# Replacements in a minibinder against a carboxymuconolactone decarboxylase-like protein

The starting design is a 69-residue minibinder that lays two helices against a carboxymuconolactone decarboxylase-like domain-containing protein from Thiotrichaceae.

Target: MSLLAVVEPDQAEGEIAAIYASMMEAIGMVPNSMIMQSVNPRALRSLAENIGYIINHPSLSPVLFTLIRLGVSTDHSCVYCVTTNKGILMQAGMSLEQIDAIQADPTQAPLDEKEKALLLYTLKAVSASNEVGEKEIAELRESGASDLEIFDALGHGAAQLAGDVMINALKVENDF

Starting design: DDIFKNLTEEEKEMFMKMFTHKIRAIRRYLRYLKRKAGKDDPEVIERLRQAALKMLAKLLRQRAMVRAN

Modelled complex:
Amino acid sequence: MSLLAVVEPDQAEGEIAAIYASMMEAIGMVPNSMIMQSVNPRALRSLAENIGYIINHPSLSPVLFTLIRLGVSTDHSCVYCVTTNKGILMQAGMSLEQIDAIQADPTQAPLDEKEKALLLYTLKAVSASNEVGEKEIAELRESGASDLEIFDALGHGAAQLAGDVMINALKVENDF
Amino acid sequence: DDIFKNLTEEEKEMFMKMFTHKIRAIRRYLRYLKRKAGKDDPEVIERLRQAALKMLAKLLRQRAMVRAN
Repeated sequence: MSLLAVVEPDQAEGEIAAIYASMMEAIGMVPNSMIMQSVNPRALRSLAENIGYIINHPSLSPVLFTLIRLGVSTDHSCVYCVTTNKGILMQAGMSLEQIDAIQADPTQAPLDEKEKALLLYTLKAVSASNEVGEKEIAELRESGASDLEIFDALGHGAAQLAGDVMINALKVENDF
Repeated sequence: DDIFKNLTEEEKEMFMKMFTHKIRAIRRYLRYLKRKAGKDDPEVIERLRQAALKMLAKLLRQRAMVRAN
């Protein structure tokens, strides 16, 4: 599964089993990226809580968050994450041709003006954080994005990058 | 519409591996729930079993779509 010992869903007990059960009910699976966190149950709990917040985000769409994860994972060569997020977009009704076009050019994303601006900003900021600043924030606000929306989009992209590093370094099983 | 239409051979292989892995993981989880039957709250076990069965059916359909292309 990975270079560190993990708790698989079919071996889980106590709090880990409860977290995995809630994930099964919410999304119908327990991703390997979550199972990786079972080395530290505190980290697993934190990730599960954040996933719940993102799934139920008060104002940003699931498509936006999925495209953020796809773009970050593409830029950082996490094949597992790219494949997973392409699958999610296909289940949402996109063709692989559309997804490949967006992967090559994020301006093709089928998002409203606000969410497209958030996507493009997040991808640039995650890849080159020293190259964004006050001007970019002002442009996002002009598009109608709240500070909470900016924070959550950027934070999600940064979390995906950290996850990509962990998956690659720990050789989380890439059985795709 | 078939969203897996026009896959390259590499893409087809990638999706086949992904769905096969997810199907195996769900089946292991269903066996785990069977072992927990009679030990845990039966209402909770049944709810989890139904969620897992729904996901398994979805994954089997998606893999069949990839295989047919």

Helix 1 makes most of the contacts, running from the target's M90 and L96, past F176 and M29, to D10 and E13. Helix 2 meets the target's A21, E25, G28 and Q91.

All structures and binding effects here are model predictions, and experiments might show otherwise. Each trial makes two replacements in the binder and is compared with the baseline, the best design so far.

## Trial 1: F4E and M14N

F4 rests against the target's M90, while M14 grazes its T83 and F176. What happens when both turn polar?

Result: Predicted affinity falls, and the binder has no reliable placement. Losing nonpolar cover for this patch may be the cause.

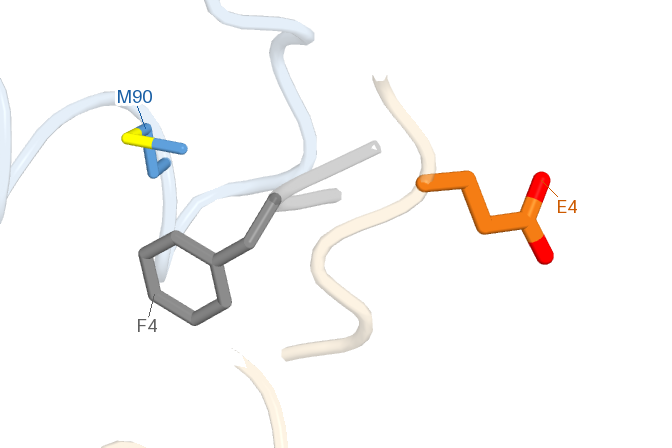
F4E near target M90, overlaid on the earlier pose, with the old side chain gray, the new one orange and target residues blue. These views use one predicted model apiece and draw its polar contacts as dashes; only those that persist from model to model count as bonds in the text.

## Trial 2: M18R and R35N

M18 touches target F176, and R35 hydrogen-bonds to the backbone of target D10. How do arginine and asparagine fare here?

Result: The variant ranks worse, its pose uncertain. A charge may sit poorly beside F176, or asparagine may be too short to reach D10.

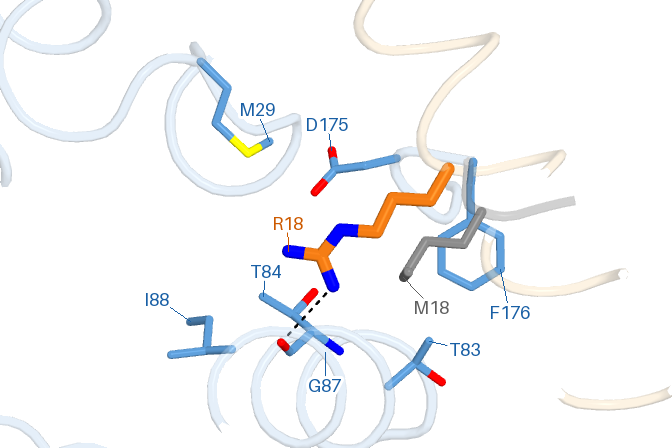
M18R with target residues including T83, G87 and F176.

## Trial 3: F15T and K17R

F15 lies against target M90, and K17 against target F176. What follows from shrinking one and keeping the other positive?

Result: Predicted affinity is lower, and no clear pose emerges. Threonine may cover M90 less well, though K17R could also contribute.

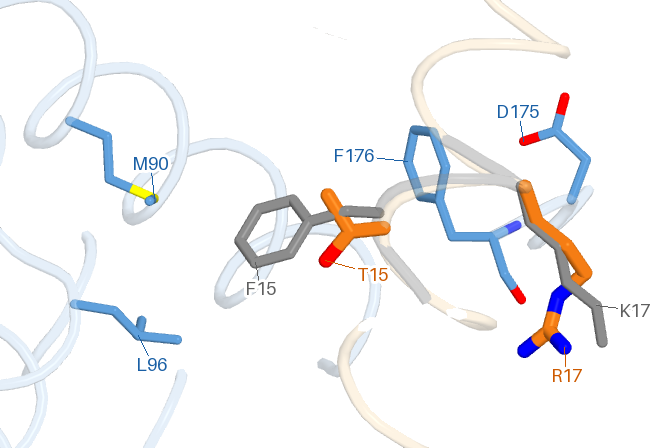
F15T and K17R overlaid on the earlier pose, with target M90, L96, D175 and F176.

## Trial 4: K22E and M55I

K22 contacts target M29, and M55 contacts target G28. What do a charge reversal and a branched side chain do?

Result: The ranking is about the same, so the baseline stays. E22 has no lasting contact, while I55 touches target M24 as well as G28. A loss and a gain may cancel.

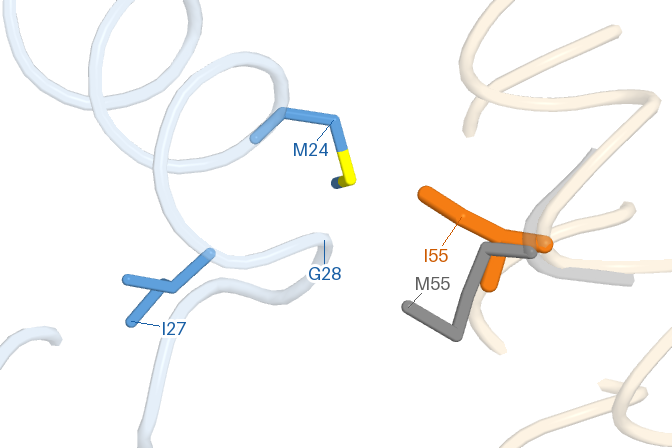
M55I with target M24, I27 and G28.

## Trial 5: K17E and R28Q

K17 leans on target F176, and R28 just brushes target D10. What if both positive charges go?

Result: The pair is expected to hurt, and the placement becomes doubtful. The target's acidic D175 and D10 may favor positive neighbors.

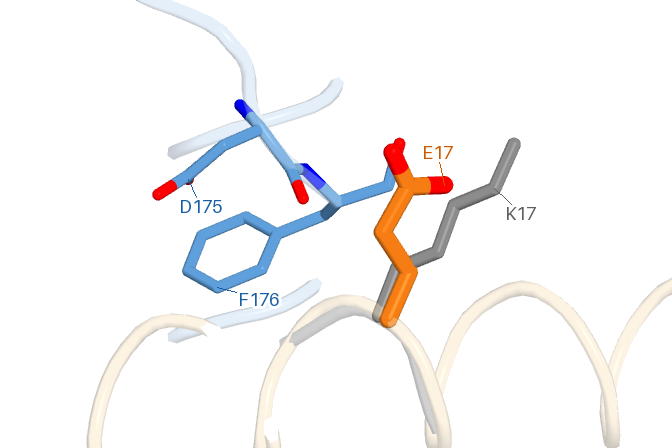
K17E overlaid on the earlier pose, with target D175 and F176.

## Trial 6: K36I and Q62H

K36 forms a salt bridge with target E13, and Q62 hydrogen-bonds to target Q91. How do isoleucine and histidine compare?

Result: The variant is predicted to bind worse, without a dependable pose. Isoleucine cannot form the salt bridge, a plausible cost, and histidine may miss the hydrogen bond.

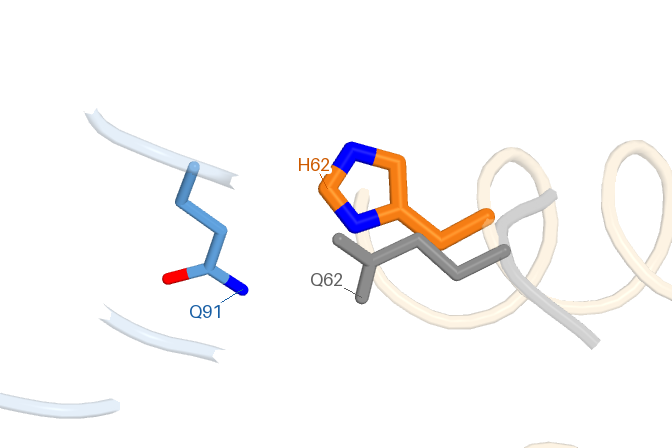
Q62H with target Q91.

## Trial 7: K17F and A51F

K17 meets target F176, while A51 hardly reaches target M24. What do two aromatic rings bring?

Result: Predicted affinity falls, and the pose is unresolved. Lost charge at 17 or added bulk at 51 could be responsible.

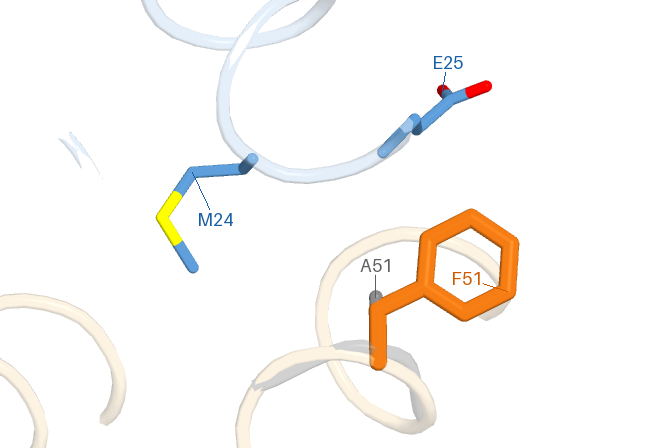
A51F overlaid on the earlier pose, with target M24 and E25.

## Trial 8: E11K and Q62N

E11 touches target L96 and lies near the like-charged target D100, while Q62 bonds to target Q91. What comes of reversing the first's charge and shortening the second?

Result: The design ranks worse and finds no convincing position. Removing the apparent repulsion is not enough, perhaps because glutamate fits better or asparagine falls short of Q91.

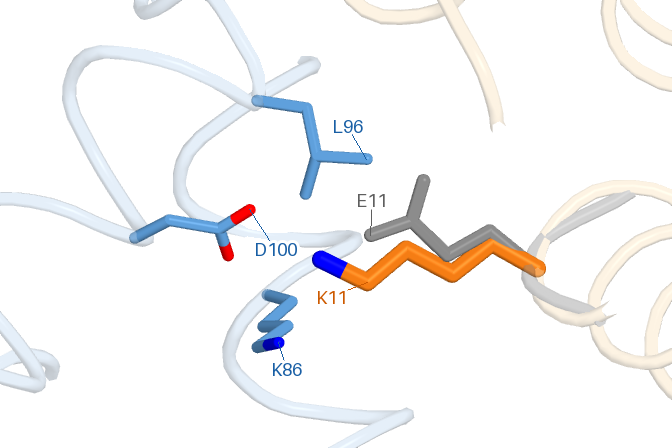
E11K overlaid on the earlier pose, with target K86, L96 and D100.

## Trial 9: K5Q and F19N

Neither K5 nor F19 touches the target consistently. What is the effect of a neutral, polar side chain at each?

Result: Predicted affinity rises greatly, and this becomes the baseline. Q5 and N19 make no lasting contact either, but the pose shifts. Binder I3 moves from target M90 to Q91, binder E10 gains target L96, and binder E11 gains M90. Binder Y29 loses target P9, and binder R47 stops nestling against target E25. The contacts do not explain how either replacement causes this.

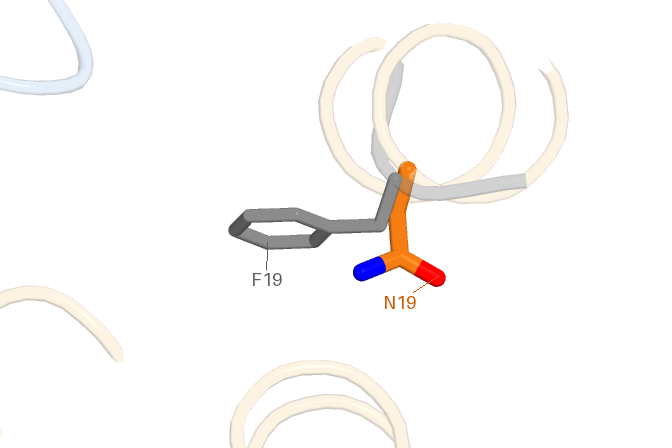
F19N, with the old binder overlaid on the new pose and no target residue near enough to draw.

## Trial 10: E11Q and I26R

E11 now touches target M90 and L96 and hydrogen-bonds to the L96 backbone, while I26 sits against target M24 and G28. How do glutamine and arginine fare?

Result: Predicted affinity is far lower, with no trustworthy pose. Arginine may be too large for its place, or glutamine may weaken the backbone bond.

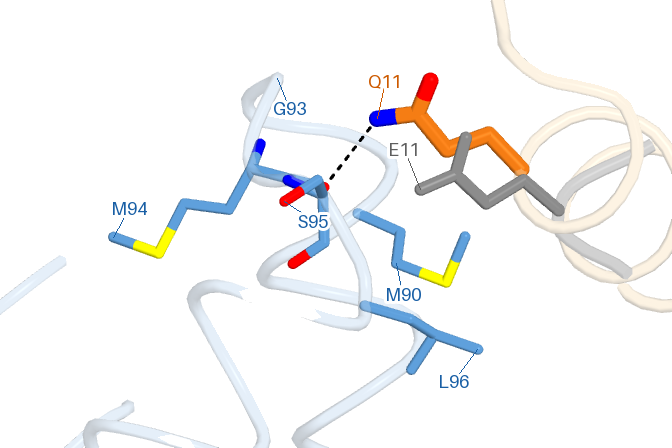
E11Q with target residues including M90, S95 and L96.

## Trial 11: F15R and A25M

F15 contacts target M90 and Q91, and A25 contacts target M29. What happens with a charge at one and a longer side chain at the other?

Result: The variant ranks far worse, and its placement is unclear. Methionine may crowd a spot sized for alanine, though F15R may share the cost.

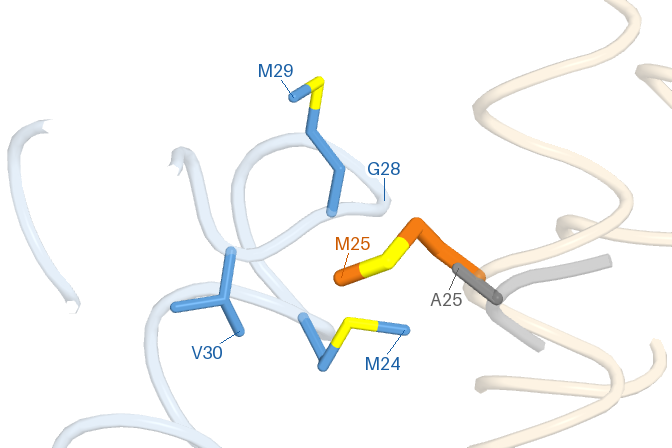
A25M with target M24, G28, M29 and V30.

## Trial 12: K22H and Y29K

K22 hydrogen-bonds to the backbone of target I27 and lies along target I27, G28 and M29. Y29 covers target M24. What do histidine and lysine change?

Result: The design is predicted to bind far worse and has no secure pose. Trading a ring for a charge beside M24 is a likely cost, and histidine may lack lysine's reach.

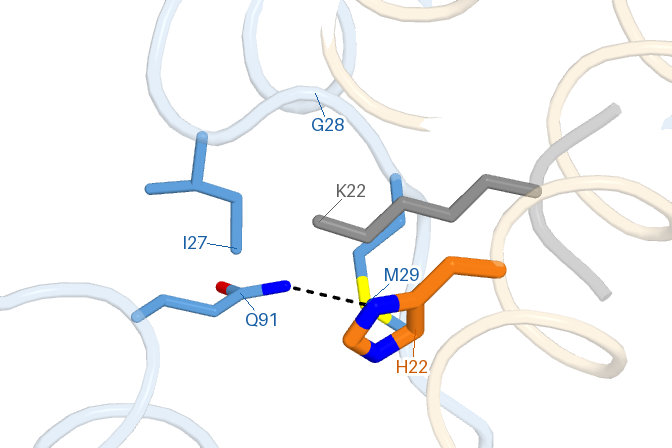
K22H with target I27, G28, M29 and Q91.

## Trial 13: I26Q and Y29W

I26 touches target M24 and G28, and Y29 also touches M24. What follows from an amide and a larger ring?

Result: Predicted affinity is higher, and both replacements enter the baseline. Q26 hydrogen-bonds to the backbones of target M24 and G28, while W29 spans target P9, A21 and M24. Elsewhere, binder M18 gains target Q91, and binder K22 and M55 lose close packing with target I27. The new bonds, the broader nonpolar cover or both may explain the gain.

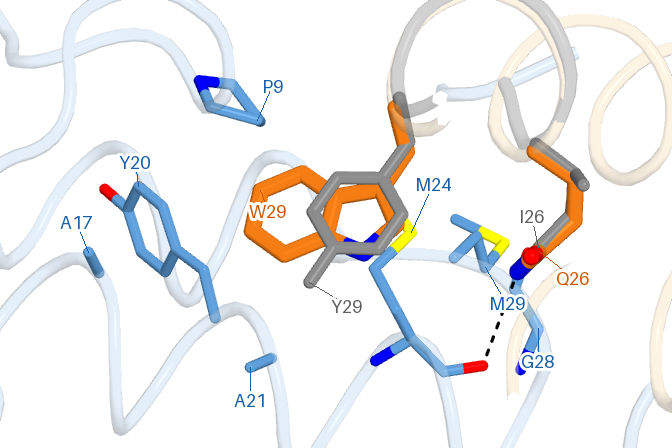
Y29W and I26Q with target residues including P9, A21, M24 and G28.

## Trial 14: E11V and H21R

E11 touches target M90, S95 and L96, and H21 touches target M29, D175 and F176. They hydrogen-bond to the L96 and D175 backbones, respectively. How do valine and arginine compare?

Result: Predicted affinity falls. V11 loses L96 and its hydrogen bond, while R21 keeps the D175 bond but loses F176. Binder M14 picks up F176, yet this apparently cannot offset the losses.

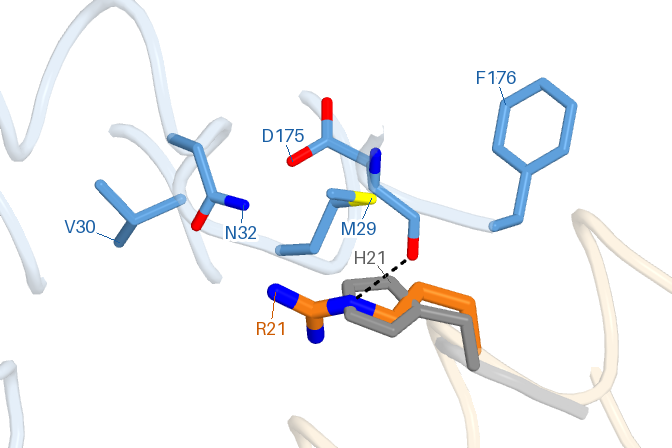
H21R with target residues including M29, D175 and F176.

## Trial 15: K22D and A25S

K22 bonds to the backbone of target I27 and touches target G28 and M29, and A25 also meets M29. What do two small polar residues do?

Result: These replacements are expected to hurt. D22 keeps only M29, and S25 merely skims target M24, G28 and M29. The lost bond and looser fit are likely reasons.

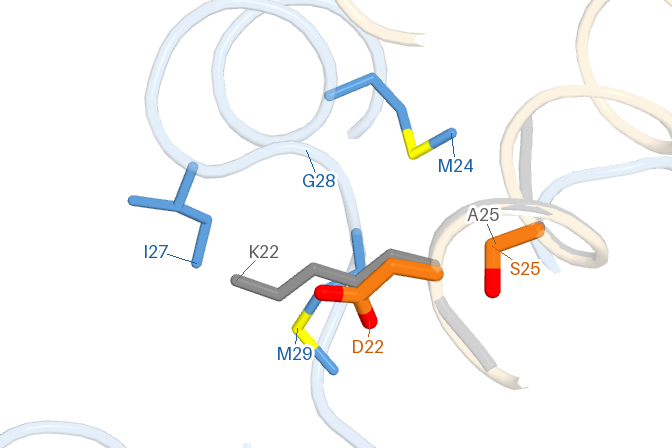
K22D and A25S with target M24, I27, G28 and M29.

## Trial 16: F15R and A51F

In this baseline, F15 only grazes target M90 and Q91, and A51 contacts target E25. What happens when these two replacements are paired?

Result: The variant ranks worse. R15 touches M90 and hydrogen-bonds to its backbone, F51 still meets E25, and binder I3 loses Q91. These contacts offer no clear reason for the drop.

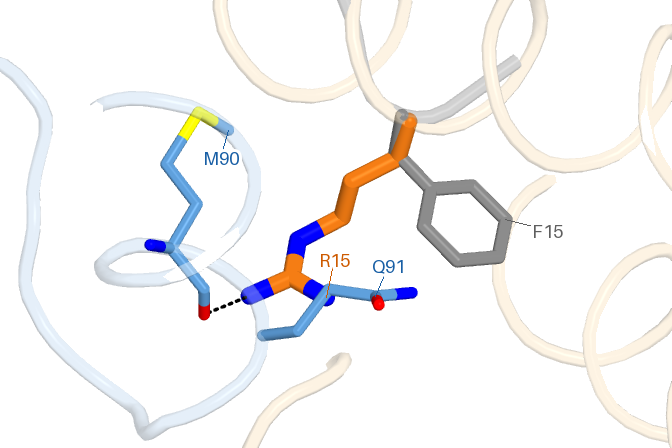
F15R with target M90 and Q91.

## Trial 17: L48N and V66I

L48 rests against target A21, while V66 has no regular target contact. What do asparagine and isoleucine bring?

Result: Predicted affinity rises, and both replacements are kept. N48 only brushes A21, I66 makes no lasting contact, and binder M18 loses target Q91. The contacts leave this gain unexplained.

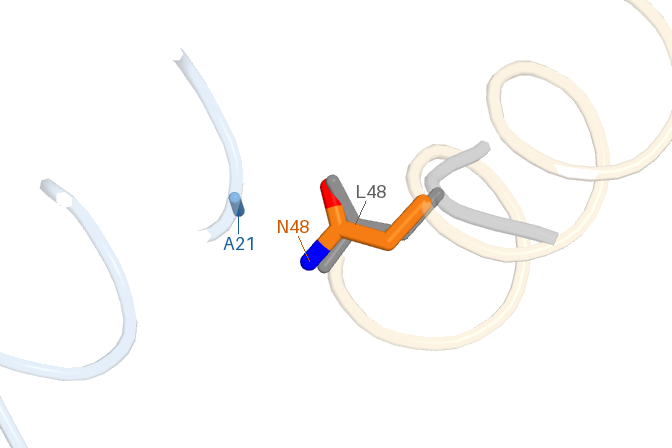
L48N with target A21.

## The final design

The best design carries K5Q, F19N, I26Q, Y29W, L48N and V66I. It ranks far better than the start, with a confidently predicted interface.

Final design: DDIFQNLTEEEKEMFMKMNTHKIRAQRRWLRYLKRKAGKDDPEVIERNRQAALKMLAKLLRQRAMIRAN

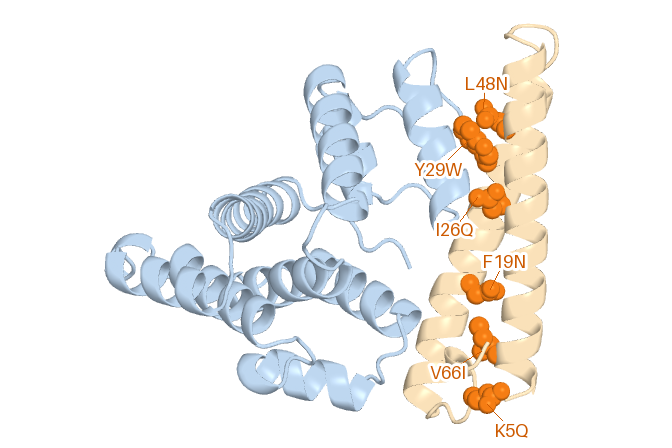
The final complex, with the target pale blue, the binder pale orange and side chains that differ from the start as orange spheres.

## What this target wants from a binder

The predictions favor an interface carried by helix 1, although paired replacements leave individual contributions uncertain. Around the target's M90 and F176, they favor nonpolar binder residues M14, F15 and M18, flanked by K17. Binder E11, H21, K22 and Q26 supply hydrogen bonds to the target backbone at L96, D175, I27 and M24/G28, respectively.

The modelled fit suits a small alanine at binder position 25 and a broad aromatic ring at 29, over target P9, A21 and M24. Positive binder residues R28, R35 and K36 complement the target's acidic D10 and E13. Polar residues at binder positions 5, 19 and 48 accompany predicted gains despite little or no contact.

The predictions argue against bulk at binder positions 25 and 51, arginine at 26, lysine at 29, and giving up the backbone bonds or the positive charges that face target acids.